How does a binder grip a surface where charged, polar and greasy groups lie side by side? Burying the greasy ones is favorable, but any polar group stripped of water needs a new partner. A site made of helix, strand and loop poses this problem on our target, an Smr domain-containing protein from a Rhodobiaceae bacterium.

Target sequence: MKKLSESDLLLWRKTNKDNPFEYKEMIRNLEAPTPTSLPREILKKLANKKLPIDATLDLHGYDRISAREQAIKFIKGSVNSRCKYVCIITGKGKGLVRDSVLSYLKEKDSFLFVVGYSSAHRLQGGDGAIIIHLRKKKH

Starting nanobody sequence: QVQLVESGGGLVQVGGSLRLSCVVSGSISRLSIMGWYRQAPGKRREMVADIFGDDYPDYAGSVKGRFTISRDNAKKTSYLQMNNVKPEDTGVYYCRLNGAGSYWGQGTQVTVSS

Computed backbone of the complex, before any changes:
């Protein structure tokens, strides 16, 4: 699922007029802020285990299309499970898996779910892993 | 040590049904992806279905509407319900668990006969 069309949004709006919270949530998705880098202090605390990594997904060895699909599923599911910080292991090889995940993180479709992301601290894999700060689920 | 064991494979007639199971031995996070892949002779292994936790299933287009993936985290088991099977569903079916590590089962043969 790549993105909502305007016709899908209009149909959803019309269908959900009796549920204004769902309508506001849909509009909020279209206007979510762009993700930023994580502060260096947070990355250090995660590496030193002073802050937990709530879930980890290992994608090294995947092809780029499968890696993207798995990352999306993991991110959305982790938001629904109220995770705050998660880690995706991409490996360092040719960079195809890493680039595929980063491409999704730069798309508007991710902005509802992701507050920020950065390469992991070198003690947690450096450029072979991505730390993601997930947006809080409001329910 | 994490190991995955598939069961339920075998011979099934075209149009019939079969249910595959995959049991995980060892520790498993509910915040992981379990999936089913298949490989026909001479072809590449392809994804059939996967599921995050016990929700968020996805399917290959060729099986959508006919196959259902589910997961019981208490039993550490993934299920693939195969309905209305076709000859092209023949192959070795592999269970996969992906989370902090990535693990595969040894596979179970499914053969669809006319």
């Amino acid at each position: 699922m790549k993105k909502l069309s305007e016709s899908d949004l209009l149909l959803w709006r019309k269908t959900n007029k009796d549920n204004p919270f769902e309508y506001k949530e849909m509009i909020r998705n279209l206007e979510a802020p762009t993700p930023t880098s994580l502060p260096r202090e947070i990355l250090k605390k995660l590496a030193n285990k002073k802050l937990p990594i709530d879930a980890t997904l290992d994608l090294h060895g995947y092809d780029r299309i499968s890696a993207r699909e798995q990352a999306i599923k993991f991110i959305k599911g982790s938001v629904n499970s109220r995770c705050k910080y998660v880690c995706i292991i991409t490996g360092k090889g040719k960079g195809l898996v890493r680039d595929s995940v980063l491409s999704y993180l730069k798309e508007k479709d991710s902005f509802l779910f992701v507050v920020g992301y950065s390469s992991a601290h070198r003690l947690q894999g450096g450029d072979g892993a991505i730390i993601i700060h997930l947006r809080k689920k409001k329910h | 040590q994490v190991q995955l064991v598939e069961s339920g494979g075998g011979l099934v007639q075209v149009g019939g049904s079969l249910r595959l199971s995959c049991v995980v031995s060892g520790s498993i996070s509910r915040l992981s992806i379990m999936g089913w892949y298949r490989q026909a002779p001479g072809k590449r292994r392809e994804m059939v279905a996967d599921i995050f936790g016990d929700d968020y299933p996805d399917y290959a287009g060729s099986v959508k509407g006919r196959f259902t993936i589910s997961r019981d985290n208490a039993k550490k088991t993934s299920y693939l319900q195969m309905n209305n099977v076709k000859p092209e569903d023949t192959g070795v079916y592999y269970c996969r668990l992906n989370g902090a590590g990535s693990y595969w089962g040894q596979g179970t043969q499914v053969t669809v006969s006319s």

Numbering is sequential along each chain, not by an antibody scheme; CDR1, CDR2 and CDR3 are the nanobody's binding loops. Every structure and binding effect here, however plausible, is computed rather than measured. Each variant is compared with the working design, the best so far, which at first is the starting nanobody.

Problem: The starting nanobody has no reliably modelled position on the target, so no contacts can be assigned to its CDR1 residue Ile33. What does Ile33Leu do?

Solution: Predicted binding is weaker, and the placement remains uncertain. Leucine moves the side chain's branch one carbon outward, but no contacts are available to show why that matters.

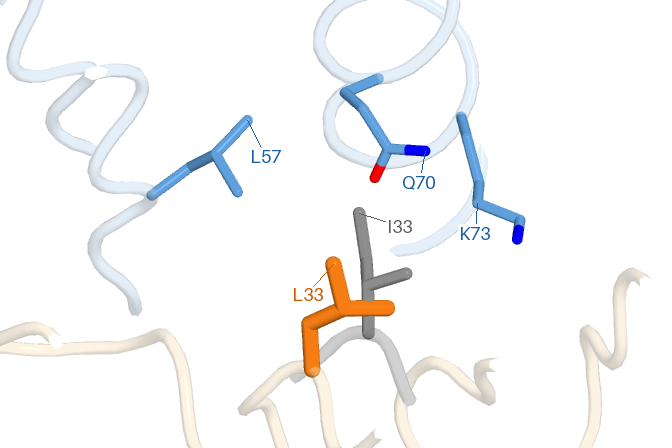
Ile33Leu near target Leu57, Gln70 and Lys73, with the old side chain gray, the new one orange and target residues blue. Each close-up shows one of several predicted models, with close polar atoms joined by dashes; the text goes by what most predictions agree on, which may be fewer bonds.

Problem: In the binder's CDR2, neither Asp50 nor Pro57 has a known partner. How does Asp50Leu+Pro57Arg fare?

Solution: The variant underperforms in silico and still cannot be placed reliably. It removes a negative charge, adds a positive one and frees a constrained backbone, and these effects cannot be separated.

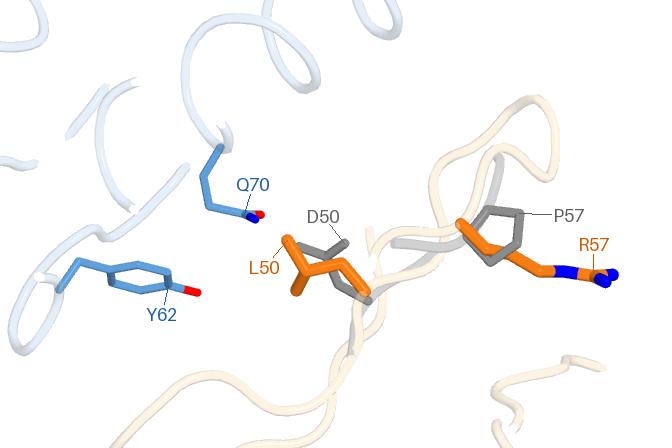
Asp50Leu+Pro57Arg near target Tyr62 and Gln70, with the old binder laid onto the new pose.

Problem: What about Pro57Tyr alone, again with no known contacts for the proline?

Solution: Predicted binding is reduced, with the docking still unresolved. Both variants that replace this proline lose ground, so its rigidity may help shape the loop.

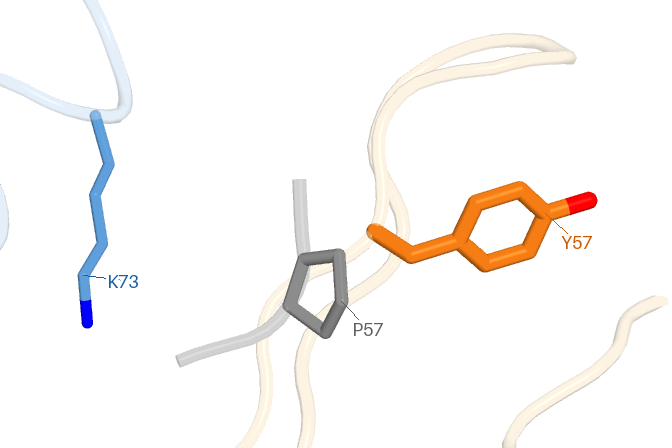
Pro57Tyr near target Lys73.

Problem: Binder Ile33 still has no assigned partner. What follows from Ile33Thr, which keeps the branching but is smaller and more polar?

Solution: This variant is less likely to bind, by the model, and no dependable arrangement emerges. Since leucine also falls short, polarity alone cannot explain both results. The starting nanobody remains the working design.

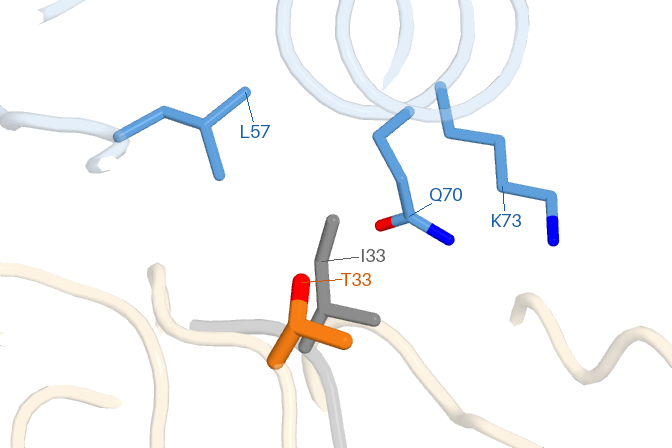
Ile33Thr near target Leu57, Gln70 and Lys73.

Problem: Asp54, in the binder's CDR2, likewise has no established contacts. What does Asp54Ser change?

Solution: Predicted binding is improved, and the substitution is carried forward. The nanobody now takes a definite position, yet Ser54 makes no lasting contact with the target. The benefit is presumably indirect: removing one of two adjacent aspartates may ease repulsion or alter the loop's shape.

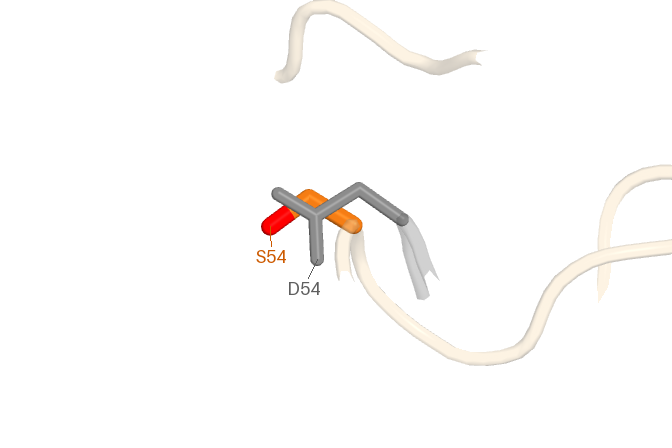
Asp54Ser, with no target residue close enough to be drawn.

Problem: In the working design, Gly99 of CDR3 forms a backbone-to-backbone hydrogen bond with target Asp58. What is the effect of Gly99Lys?

Solution: Predicted binding is much weaker, and the complex loses its defined arrangement. Lysine might seem a natural partner for aspartate, but the existing bond uses the main chain. That close approach probably depends on glycine's small size or its freedom to bend.

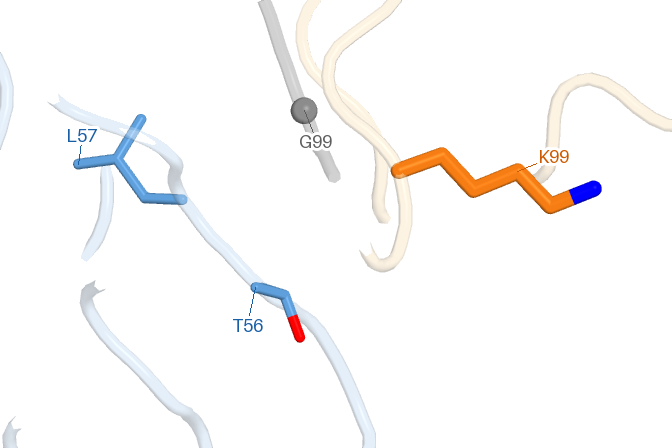
Gly99Lys near target Thr56 and Leu57.

Problem: Ser102, further along CDR3, has no persistent partner on the target. How does Ser102Tyr compare?

Solution: It is predicted to bind more weakly. Tyr102 does lie against target Asp58 and His60, and binder Tyr56 gains contact with target Gly77, so the contacts do not explain the loss. Covering polar groups may cost more than the packing returns.

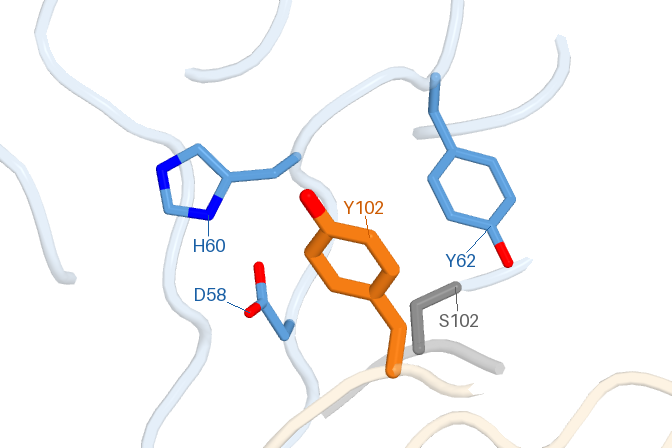
Ser102Tyr near target Asp58, His60 and Tyr62.

Problem: Binder Gly99 still bonds to the backbone of target Asp58, and Ser102 is still unengaged. What happens with Gly99Tyr+Ser102Arg?

Solution: The pair underperforms badly in silico, and the model can no longer place the nanobody with confidence. Neither substitution is isolated, although the result fits the idea that position 99 has no room for a large side chain.

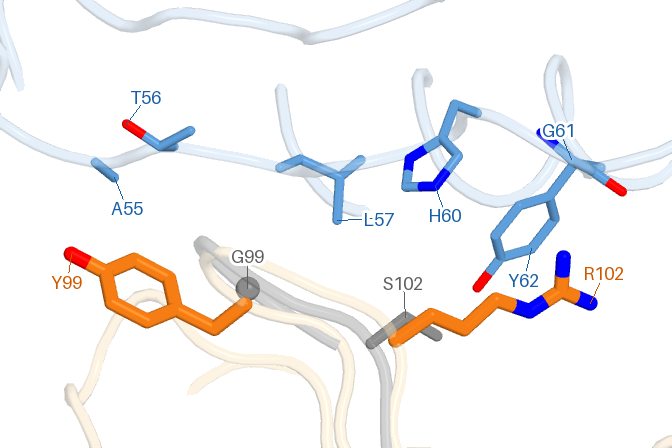
Gly99Tyr+Ser102Arg laid onto the earlier design's pose, near target Thr56, Leu57, His60 and Tyr62.

Problem: Tyr56 of the binder's CDR2 rests against Asn80 on a target helix. What does Tyr56Ile do?

Solution: Predicted binding is sharply reduced, and no clear binding geometry survives. A flat ring can lie along an amide and reach across a helix surface, which the shorter, branched isoleucine probably cannot.

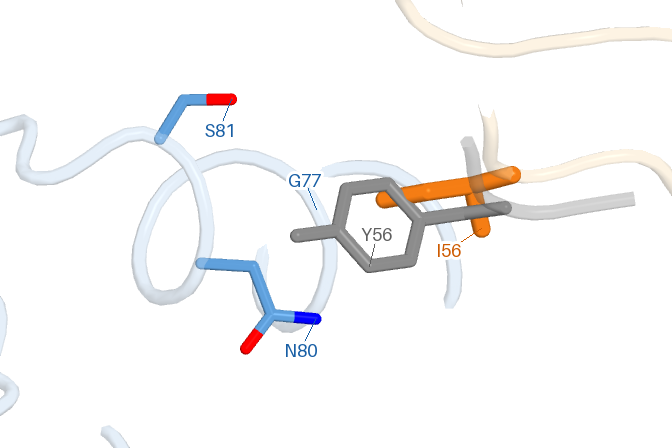
Tyr56Ile near target Gly77, Asn80 and Ser81.

Problem: Arg96 in CDR3 hydrogen-bonds to target Tyr62 and packs against it. How does Arg96Lys fare?

Solution: Predicted binding is stronger, so Lys96 joins Ser54 in the working design. Lysine keeps both interactions with Tyr62, while binder Ile33 gains contact with target Gln70. The slimmer side chain may let the surfaces settle together while preserving the charge and a hydrogen-bond donor.

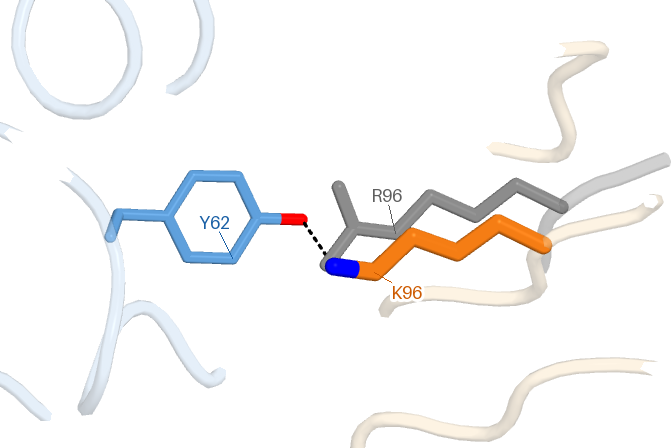
Arg96Lys beside target Tyr62.

Problem: In CDR1, Leu31 touches target Ala55, while Ile33 touches target Leu57, Gln70 and Lys73. What comes of Leu31Tyr+Ile33Phe?

Solution: The variant is predicted to bind much more tightly, and both substitutions are kept. Tyr31 retains Ala55 and reaches target Ser81 and Cys83; Phe33 retains all of isoleucine's partners and adds target Phe74. The rings probably fill space that the smaller side chains leave open, though their shares of the gain are unknown.

Elsewhere, binder Asn98 shifts its packing from target Leu57 to Asp58. Binder Asp50 stops packing against target Lys73, and binder Ala100 loses a backbone hydrogen bond to target Thr56. A better overall fit can evidently give up individual contacts.

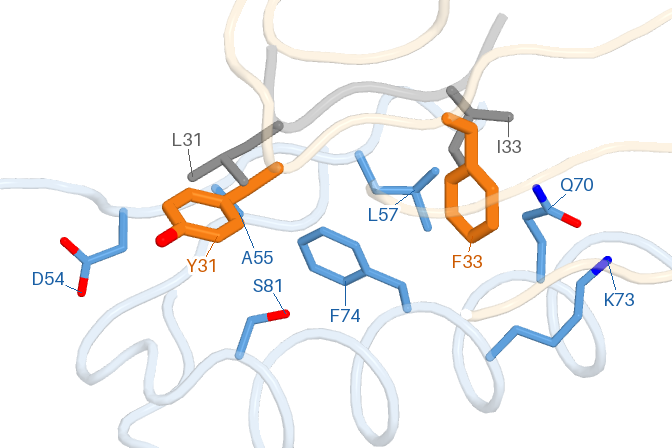
Leu31Tyr+Ile33Phe near target Ala55, Leu57, Gln70, Lys73, Phe74 and Ser81.

Problem: With those rings in place, binder Tyr56 still lies against target Asn80. What is the effect of Tyr56Val?

Solution: The variant is far less likely to bind, by the model. Val56 has no steady hold on the target, and binder Phe52 loses contact with target Ser78. Together with the isoleucine result, this suggests that tyrosine's reach or flat shape helps seat CDR2 on the helix.

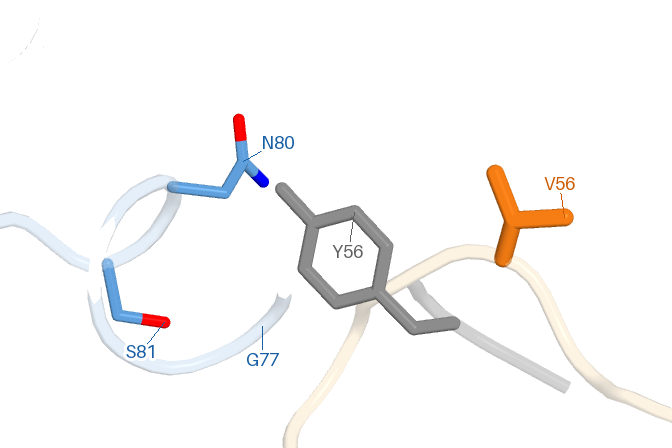
Tyr56Val near target Gly77, Asn80 and Ser81.

Problem: Binder Tyr31 covers target Ala55, Ser81 and Cys83, while Gly101 in CDR3 only grazes target Asp58. How does Tyr31Phe+Gly101Ala compare?

Solution: Predicted binding is much weaker, although both new residues keep the old partners. Binder Ala100 regains its backbone bond to target Thr56 and packs against it, while binder Asn98 stops packing on target Asp58. The missing hydroxyl may matter, or the added methyl may distort CDR3; this pair cannot tell us which.

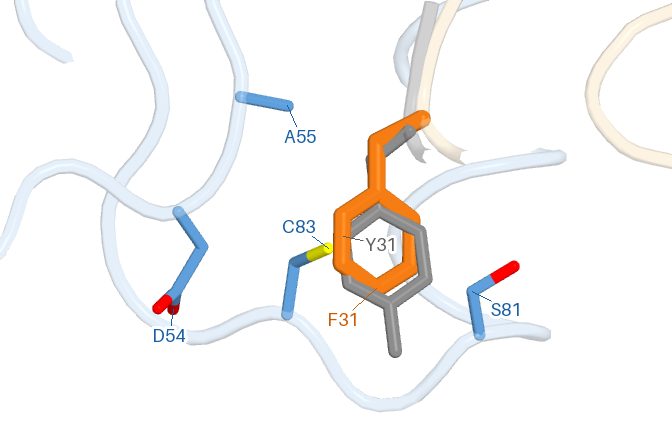
The Tyr31Phe substitution near target Asp54, Ala55, Ser81 and Cys83.

Problem: Starting again from Tyr31 against target Ala55, Ser81 and Cys83, what does Tyr31Trp do?

Solution: Predicted binding is essentially unchanged, and the working design keeps tyrosine. Trp31 touches the same residues, so the larger ring appears to fit without adding anything. Tyrosine's hydroxyl is not required as such, although tryptophan has a polar NH that might stand in for it.

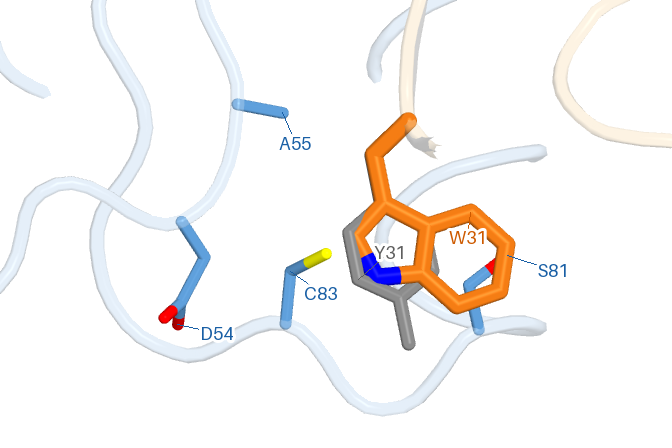
Tyr31Trp near target Asp54, Ala55, Ser81 and Cys83.

Problem: Binder Phe33 sits among target Leu57, Gln70, Lys73 and Phe74. What follows from Phe33Leu?

Solution: Predicted binding is greatly reduced, and the nanobody's position becomes uncertain. Leucine is greasy too, but probably lacks the size and shape to span these residues. It also trails isoleucine in the starting nanobody, so hydrophobicity alone seems insufficient here.

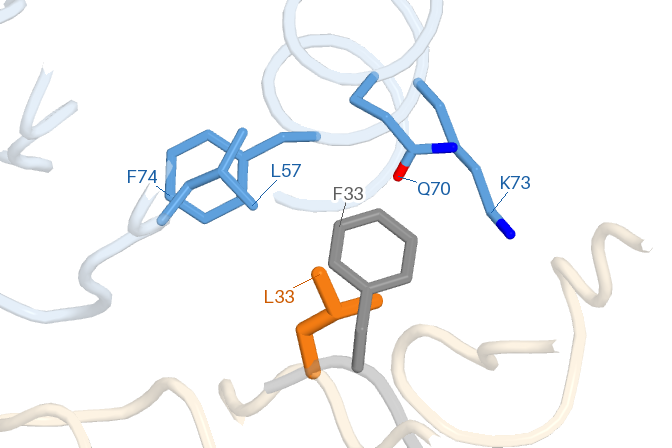
Phe33Leu near target Leu57, Gln70, Lys73 and Phe74.

The best design overall carries Leu31Tyr+Ile33Phe+Asp54Ser+Arg96Lys. It far outperforms the starting nanobody in silico, and its interface is modelled with confidence.

Final nanobody sequence: QVQLVESGGGLVQVGGSLRLSCVVSGSISRYSFMGWYRQAPGKRREMVADIFGSDYPDYAGSVKGRFTISRDNAKKTSYLQMNNVKPEDTGVYYCKLNGAGSYWGQGTQVTVSS

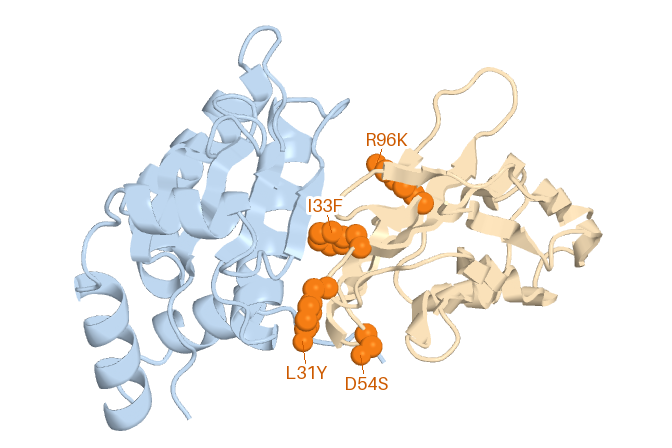
The whole final complex, with the target pale blue, the binder pale orange and the side chains that differ from the start shown as orange spheres.

What, then, does this target want? The predictions favor aromatic rings across its helix and neighboring strand. On the binder, that means phenylalanine at 33 against target Leu57 and Phe74, tyrosine or tryptophan at 31 over target Ala55, Ser81 and Cys83, and tyrosine at 56 against target Asn80. Binder Phe52, never varied, adds packing on target Phe74, Gly77 and Ser78.

Polar partners complete the modelled interface. Binder Asp50 and Asp58 both form salt bridges with target Lys73, and Asp50 also hydrogen-bonds to target Gln70. Binder Lys96, favored over arginine, hydrogen-bonds to target Tyr62, as does binder Asn98, which also bonds to the backbone of target Asp58. None of Asp50, Asp58 or Asn98 on the binder is tested alone.

The predictions also favor serine over aspartate at binder position 54, and keeping Pro57, Gly99 and Ser102. They argue against leucine or threonine at 33, short branched side chains at 56, bulk at 99, and the combination of Phe31 with Ala101. Added contacts alone are no reason to keep a substitution.